# Sequence changes in a nanobody directed at a PSMD12/CSN4-like domain

The binder covers a surface made of several helices and an extended loop on the target, a PSMD12/CSN4-like N-terminal domain-containing protein from Rhabditida. The helices present nonpolar side chains next to polar and basic ones, while the loop offers both hydrophobic side chains and exposed backbone.

Target sequence: MAGRSGRMGDQKDVLIEPIKAGPRTDQELMAHMAAQVGDGRLFKMDVDYTSQVDEAIPKANAIAAKGDVAAALDSLTNLEKLTRLGSDMKSNTRIVQHMVKLCFDGKKWDLLNDTILTLSKKRLIIKVAIAKMVRDACEMVEKMPNEETKMKLVDTLRTVTAGKASIH

The binder is a nanobody (VHH) of 120 residues with the starting sequence: QVQLVESGGGLVQPGGSLRLSCAASGFEFKYYPMSWVRQAPGEGFEWVSSINPNGNTEDGDSAKGRFTTSRDDAKNTLYLQMSNLQPEDTGVYYCATETVDKYDELKLSWGQGTQVTVSS

Computed backbone of the complex, before any changes:
């Protein structure tokens, strides 16, 4: 019985031997966690960014109202990535549509085209978000101030839709 | 560099309580969901709970009704309030998350763990 008191000190020294360098690494920890959770997810819940998007959009609007549309887009870039990689389709769609709207409302035509192209080429894109972005941009074509900006937007949309599944 | 440091473990008697903390640094904590996992001696890892950036939680079967997960984004700290602890809760408790690197890949980040021992 006396030896049990010493075991408490030994326990604080015991780190999990199987997690140190070598084959039992971060990938092994992830595989064990996925197997123990039983459905292959680290977080046994859907990721939900609704509150963060609700907060971010008015802040981006305030930046754009000061005339700096590029900074407004920058303020949304991290959350666009997090919602896309986390598969939060509703939140990602909201952000993608708003980024395009900010460019259009600010009359930043080059930035509008760059934004549409960039968002359509991201890794792990959410198809419904891109489809809605393209639909919104198609409605903008007839609202362009001249033929040059109109044709640039048409060329951008042709590039985005080339080889993709049907876009509504 | 992402760092997660767990603390608050110790020896408690059955029925006792502990509050674990996980101090996070090196990433924008408020944007990431967080999980508590544990490993009993000689066993694999068990998911304990997760918390979304908005504060909503999901609890594993072992945690329901006994453990409460919370976060303080101003302090970059995740908490696990454990009550009515039993010998089966003995193990090393880790906080974990998946962070996004510069190549838009999800990378597992986890701490060194904190030991919880429940014995009579």
């Amino acid at each position: 019985m006396a030896g049990r008191s010493g075991r408490m000190g030994d326990q604080k020294d015991v780190l999990i031997e199987p997690i140190k360098a070598g084959p039992r690494t971060d990938q092994e920890l992830m595989a064990h966690m996925a197997a123990q959770v039983g459905d292959g997810r680290l977080f046994k819940m859907d990721v939900d960014y609704t509150s963060q998007v609700d907060e971010a959009i008015p802040k981006a609007n305030a930046i754009a109202a000061k005339g700096d549309v590029a900074a407004a887009l920058d303020s949304l870039t991290n959350l666009e990535k997090l919602t896309r990689l986390g598969s939060d389709m509703k939140s990602n769609t909201r952000i993608v549509q708003h980024m395009v709207k900010l460019c259009f409302d600010g009359k930043k035509w080059d930035l509008l085209n760059d934004t549409i192209l960039t968002l359509s080429k991201k890794r792990l894109i959410i198809k419904v978000a891109i489809a809605k972005m393209v639909r919104d941009a198609c409605e903008m074509v007839e609202k362009m101030p001249n033929e040059e900006t109109k044709m640039k937007l048409v060329d951008t949309l042709r590039t985005v839709t080339a080889g993709k599944a049907s876009i509504h | 560099q992402v760092q997660l440091v767990e603390s608050g473990g110790g020896l408690v008697q059955p029925g006792g309580s502990l509050r674990l903390s996980c101090a996070a640094s090196g990433f924008e904590f408020k944007y990431y969901p967080m999980s508590w996992v544990r490993q009993a001696p000689g066993e694999g890892f068990e998911w304990v709970s997760s918390i979304n950036p908005n504060g909503n939680t999901e609890d594993g079967d072992s945690a329901k009704g006994r453990f409460t997960t919370s976060r303080d984004d101003a302090k970059n700290t995740l908490y696990l309030q454990m009550s009515n602890l039993q010998p089966e809760d003995t193990g090393v408790y880790y906080c974990a998350t998946e962070t996004v690197d510069k190549y838009d890949e999800l990378k597992l980040s986890w701490g060194q763990g904190t030991q919880v021992t429940v014995s009579s």

Numbering runs sequentially along each chain and follows no antibody scheme. Residues belong to the binder unless identified as the target's. At the start, CDR1 lies between the target's F43–Y49 loop segment and its N78–L85 helix, CDR2 follows that loop, and CDR3 reaches target K81, L85 and R123. Framework residues cover the target helix around L29 and M33.

All structures are computed, and each mutation's effect is estimated from the modelled interface rather than measured. Each candidate is built on and compared with the working design, the best sequence up to that point.

## 1. E58F

Here E58F sharply lowers predicted binding. E58 in CDR2 rests against target M45, and with phenylalanine there the binder cannot be placed reliably. Although an aromatic ring can pair well with methionine, this site may need a flexible, polar side chain. The starting sequence remains the working design.

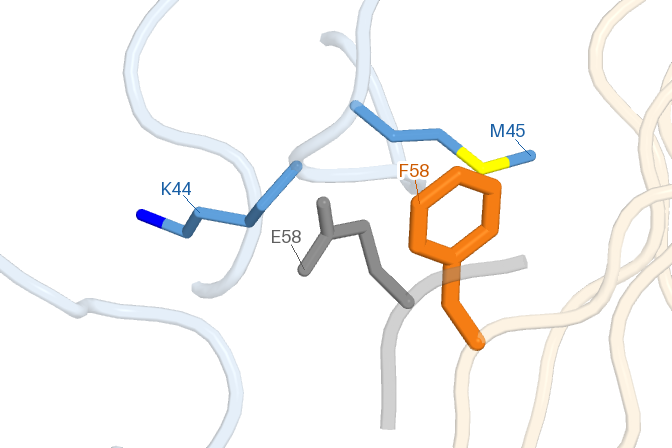
E58F beside target K44 and M45, with the old side chain in gray, the new one in orange and target residues in blue. The close-ups each come from a single predicted structure, whose polar contacts are dashed; the text follows the consensus of the predictions, so the two can differ.

## 2. D104Y

With D104Y in place, the binder is predicted to fall far short of the working design. D104 in CDR3 forms a salt bridge with target K81, and its backbone hydrogen-bonds to target R123. The mutant has no well-defined binding mode, plausibly because a bulky neutral ring suits this basic patch poorly. D104 stays.

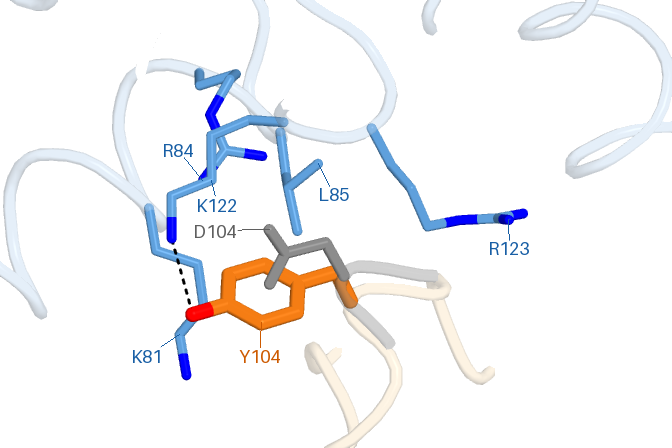
D104Y among target K81, R84, L85, K122 and R123.

## 3. Y31L/E58R/L106P

Bearing Y31L/E58R/L106P, the binder is expected to bind less strongly, and the candidate is dropped. Y31 in CDR1 lies against target Q52, L79 and L82, E58 meets target M45, and L106 in CDR3 grazes target L85. The new contacts are uncertain. The smaller side chain, the reversed charge and proline's backbone constraint arrive together, so their effects cannot be separated.

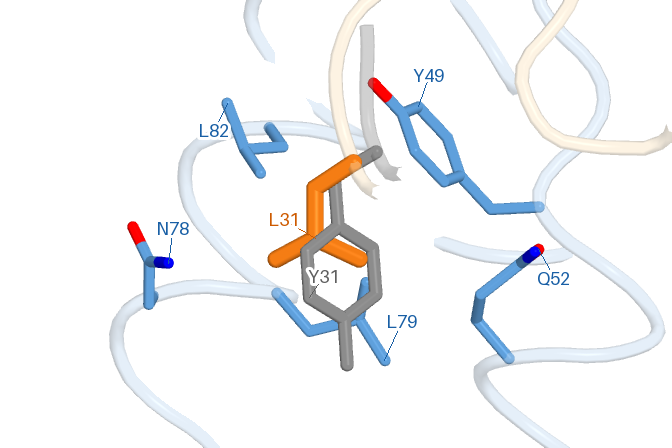
Y31L with target Y49, Q52, N78, L79 and L82.

## 4. S50D/D104N

Here S50D/D104N keeps predicted binding about steady. In CDR2, D50 retains serine's contacts with target F43 and M45 and adds hydrogen bonds to the backbone of target K44 and M45. N104 gives up the salt bridge to target K81 and the bond to target R123. As the binder shifts, S35 loses its bond to target L42, and framework contacts with target M33 and V37 lapse. Gains and losses may cancel, and the working design is unchanged.

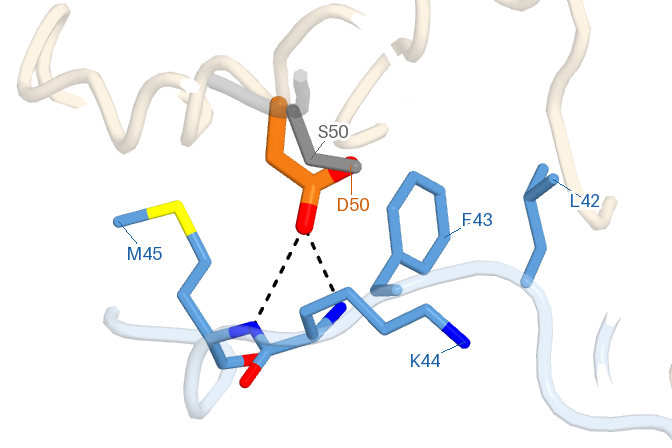
S50D alongside target L42, F43, K44 and M45.

## 5. I51F/D104F

With I51F/D104F in place, the binder is computed to underperform the working design by a wide margin. I51 in CDR2 only brushes target M45, whereas D104 pairs with target K81. No dependable arrangement emerges for the mutant. The result echoes D104Y and suggests that rings are unwelcome at 104, although I51F may contribute. Neither mutation is kept.

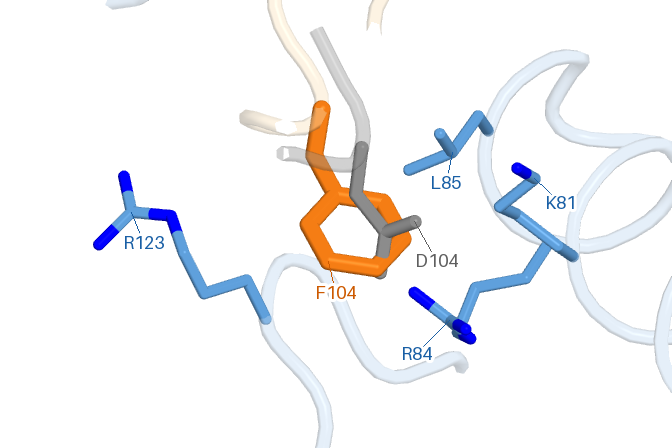
D104F near target K81, R84, L85 and R123.

## 6. P33M/T97M/E105W

Bearing P33M/T97M/E105W, the binder is predicted to hold the target more weakly. P33 in CDR1 sits against target F43 and V47. In CDR3, T97 lightly contacts target L42 and F43, and E105 just reaches target R123. Larger side chains could crowd the target loop, but the modelled complex is too uncertain to show this. The candidate is set aside.

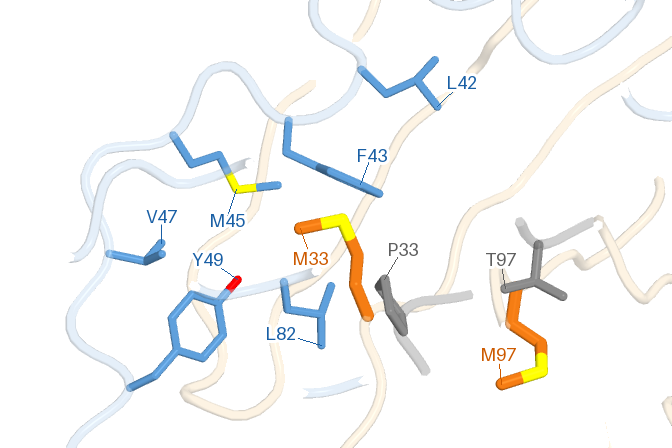
P33M and T97M with target residues including L42, F43, M45 and V47.

## 7. Y32I

Here Y32I greatly reduces computed binding. Y32 in CDR1 leans on target L82, and its replacement leaves the binder without a convincing placement. Because this mutation stands alone, hydrophobicity by itself appears insufficient at 32. The ring's reach or its hydroxyl probably matters, and tyrosine is retained.

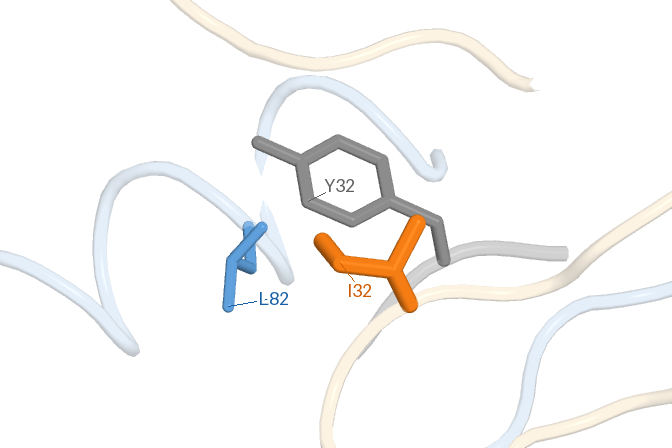
Y32I next to target L82.

## 8. E28Q/I51K

With E28Q/I51K in place, predicted binding is far below that of the working design. E28 in CDR1 hydrogen-bonds to target N78, which glutamine could in principle also do. I51 has little target contact and may instead support the nanobody's fold, where a lysine could be disruptive. Without a trustworthy mutant complex the cause stays open, and both mutations are discarded.

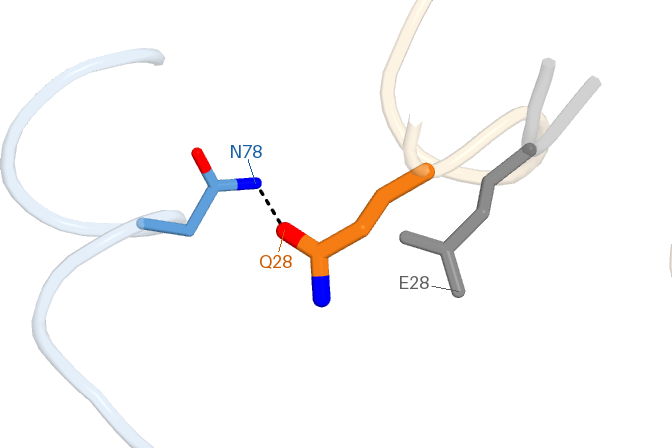
E28Q next to target N78.

## 9. M34F/N52I/N56W

Bearing M34F/N52I/N56W, the binder is expected to bind much less strongly. N52 in CDR2 contacts target M45 and V47 and hydrogen-bonds to the backbone of target D46 and D48. M34 in CDR1 and N56 in CDR2 merely skim target F43 and M45, respectively. The mutant's position is unresolved, and either the lost polar group or the added rings could be responsible. None of these mutations advances.

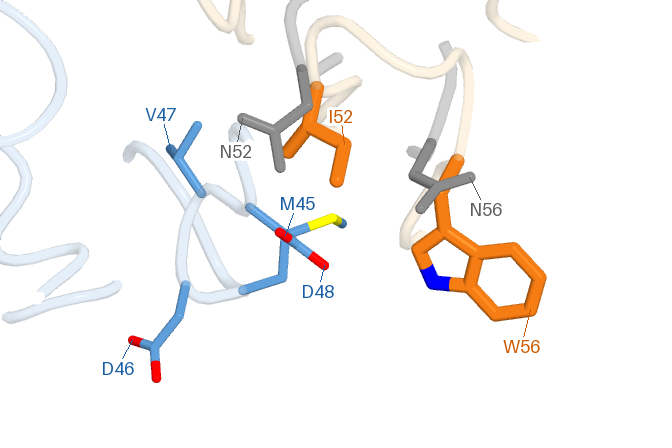
N52I and N56W beside target M45, D46, V47 and D48.

## 10. I51V/D104G/E105F

Here I51V/D104G/E105F causes a large drop in predicted binding and is not adopted. I51V trims a residue at the margin of target M45, while the other mutations remove neighbouring acids near target K81 and R123. No reliable new contacts can be read. Poorer charge complementarity and a CDR3 loosened by glycine are both plausible causes.

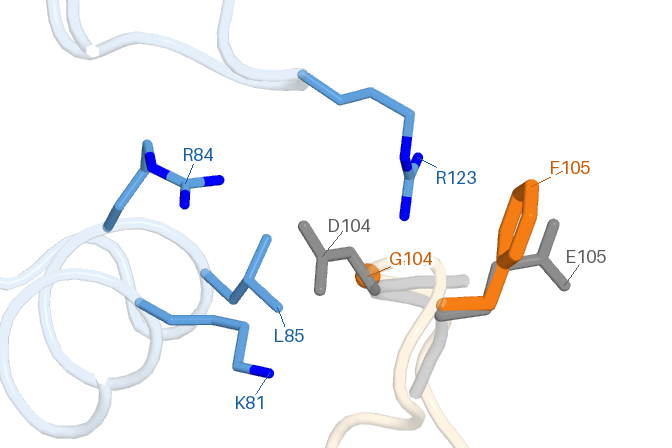
D104G and E105F, overlaid on the earlier design's pose, with target K81, R84, L85 and R123.

## 11. N52K/V100L

With N52K/V100L in place, the binder is predicted to trail far behind the working design, which stands. N52 bonds to the target loop's backbone, and V100 in CDR3 touches target K81 and L85. The mutant settles into no clear orientation. Lysine may be too long for the space beside the loop, though a contribution from V100L cannot be excluded.

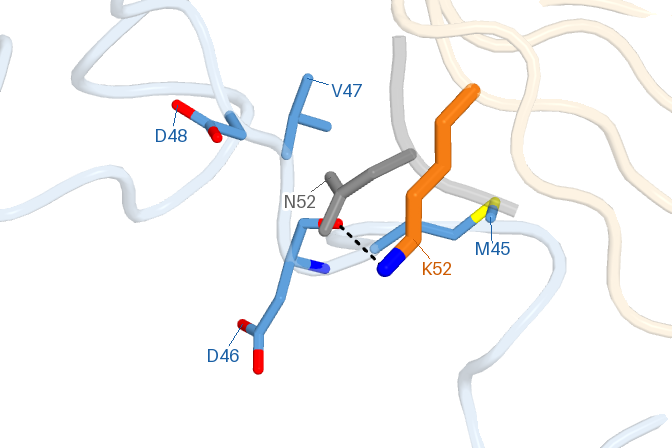
N52K facing target M45, D46, V47 and D48.

## 12. N52D/K107S

Bearing N52D/K107S, the binder is predicted to bind much more strongly, and it becomes the working design. D52 still touches target M45 but loses asparagine's backbone hydrogen bonds and its contact with target V47. Position 107 in CDR3 has no persistent target contact before or after.

The binder shifts, so that P53 meets target V47 and N54 bonds to the backbone of target D48. W47 leaves target K44, and K30 approaches the like-charged target K59. These contacts do not readily explain so large a gain. Both mutations make the binder more negative, which may suit the site's basic residues, but neither can be credited alone.

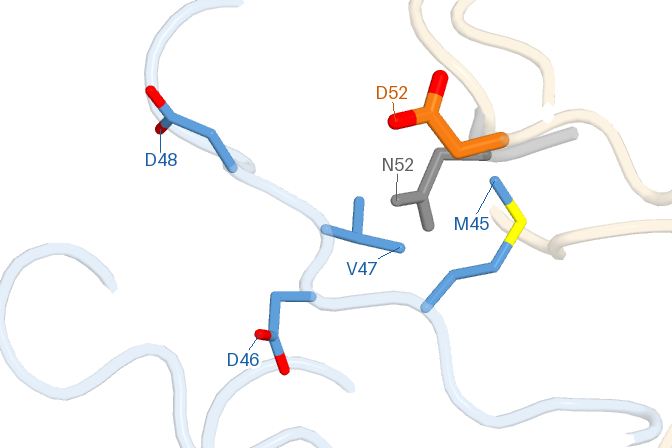
N52D with target M45, D46, V47 and D48.

## 13. Y31L/V100F/E105Y

Here Y31L/V100F/E105Y raises predicted binding, and all three mutations are carried forward. L31 preserves the backbone hydrogen bond to target Y49 and the packing against target Q52, L79 and L82. F100 reaches target K81 and L85, where valine in the working design reaches only the latter. Y105 trades a salt bridge with target R123 for packing against it.

In the adjusted pose, Y32 bonds to target N78 and D104 meets target L85. The new rings may help by covering the long lysine and arginine side chains. Y31L also occurs in candidate 3, so leucine appears tolerable in this setting without being shown to help.

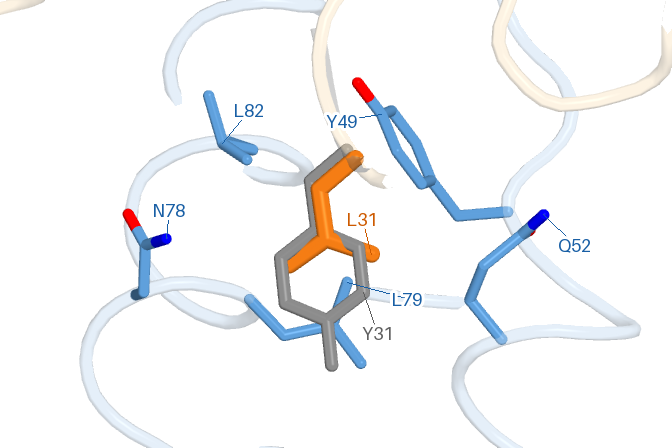
Y31L amid target Y49, Q52, N78, L79 and L82.

## 14. N54E

With N54E in place, the binder is computed to fare far worse than the working design. N54 in CDR2 hydrogen-bonds to target Q52 and the backbone of target D48, whereas the mutant lacks a credible docking position. Glutamate is longer, cannot donate a side-chain hydrogen bond and may be repelled by target D48. Any of these could explain the loss, and N54 stays.

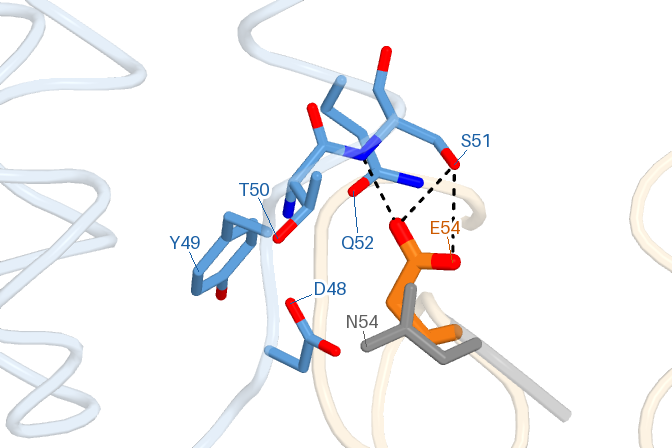
N54E beside the target segment from D48 to Q52.

## 15. K30T/L106D

Bearing K30T/L106D, the binder is expected to bind far more weakly. K30 in CDR1 lies near target K59, and L106 now rests on target R41. Removing a repulsion and placing an acid near arginine both look favorable by charge, yet the resulting complex is poorly defined. Lost leucine packing or altered loop shapes may outweigh those effects. The pair is rejected.

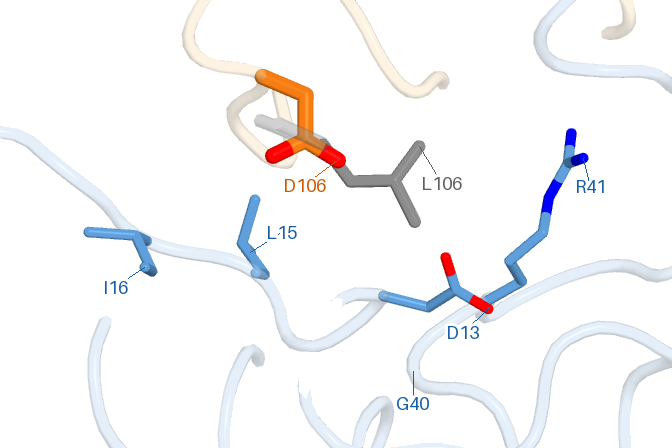
L106D, overlaid on the earlier design's pose, with target D13, L15, I16, G40 and R41.

## 16. P53I/S107T

Here P53I/S107T steeply lowers modelled binding and is not retained. P53 in CDR2 fits against target V47 and Y49, while S107 makes no lasting contact. The mutant cannot be positioned with confidence. Proline may hold the turn that presents D52 and N54, although the paired mutation prevents firm attribution.

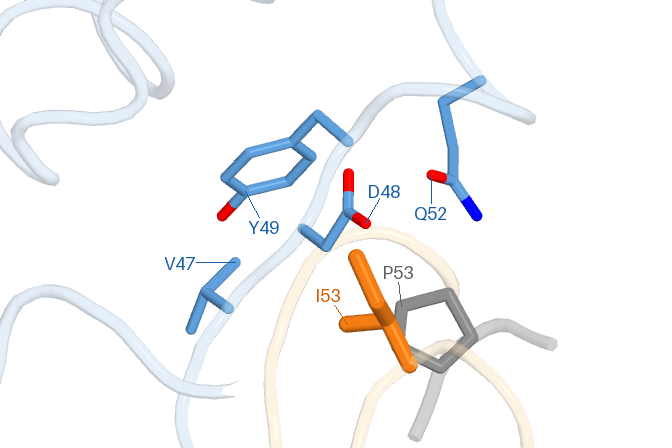
P53I near target V47, D48, Y49 and Q52.

## 17. L108Y

With L108Y in place, the binder is predicted to outbind the working design, and the mutation is kept. L108 in CDR3 contacts target M30 and L42. Y108 maintains both and extends to target Q27, A31 and A34. It also hydrogen-bonds to the backbone of target G40 and, through its own backbone, to target Q27.

The pose moves, bringing W47 and S50 into hydrogen bonds with the backbone of target L42, while S35 loses contact with target F43 and D101 loses its backbone bond to target K81. Tyrosine probably suits this site because its ring covers the nonpolar helix face while its hydroxyl reaches the adjoining loop.

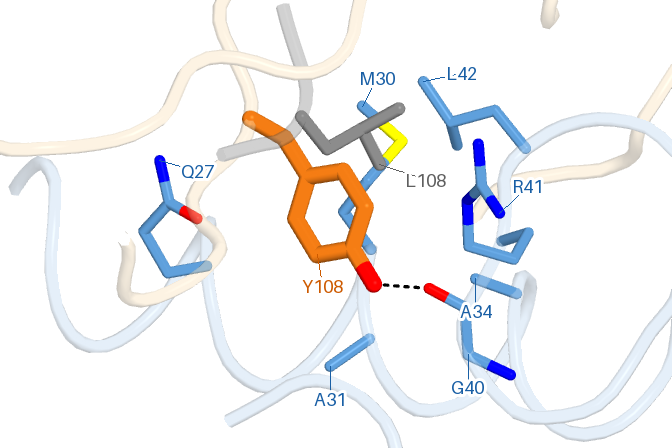
L108Y with target Q27, M30, A31, A34, G40, R41 and L42.

## The final design

The best design overall carries Y31L/N52D/V100F/E105Y/K107S/L108Y, and its predicted binding is far stronger than that of the starting nanobody. Its interface is modelled with confidence.

Final sequence: QVQLVESGGGLVQPGGSLRLSCAASGFEFKLYPMSWVRQAPGEGFEWVSSIDPNGNTEDGDSAKGRFTTSRDDAKNTLYLQMSNLQPEDTGVYYCATETFDKYDYLSYSWGQGTQVTVSS

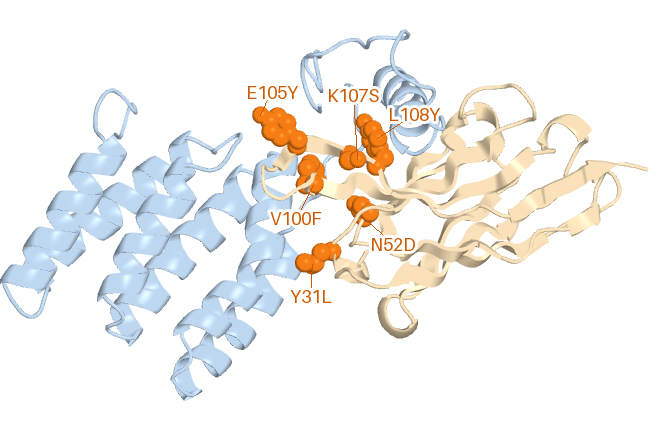
The whole final complex, with the target in pale blue, the binder in pale orange and side chains that differ from the start as orange spheres.

## What the target wants from a binder

On the target's Q27–V37 helix, the predictions favor tyrosine at 108, the only gain traced to a single mutation. The nonpolar framework residues V37, F45, W47 and W110 also cover this helix, although no candidate varies them. Along the target loop, the predictions favor short polar side chains, D52 and N54, on either side of P53, together with glutamate at 58. P33 and E98 also grip this loop, the latter through a salt bridge to target R41.

Around the target's N78–L85 helix and R123, the favored arrangement keeps Y32 and a small polar residue at 104, where aspartate pairs with target R84 in the final model. Leucine at 31 and aromatic rings at 100 and 105 are favored as a group.

The predictions argue most directly against phenylalanine at 58, an aromatic ring at 104, isoleucine at 32 and glutamate at 54. Replacements of P33, I51, P53 or L106, and isoleucine or lysine at 52, also warrant caution, though they appear only in combinations. Overall, the predictions favor added aromatic surface at selected CDR3 positions, with compact hydrogen-bonding side chains preserved where CDR2 meets the target's backbone.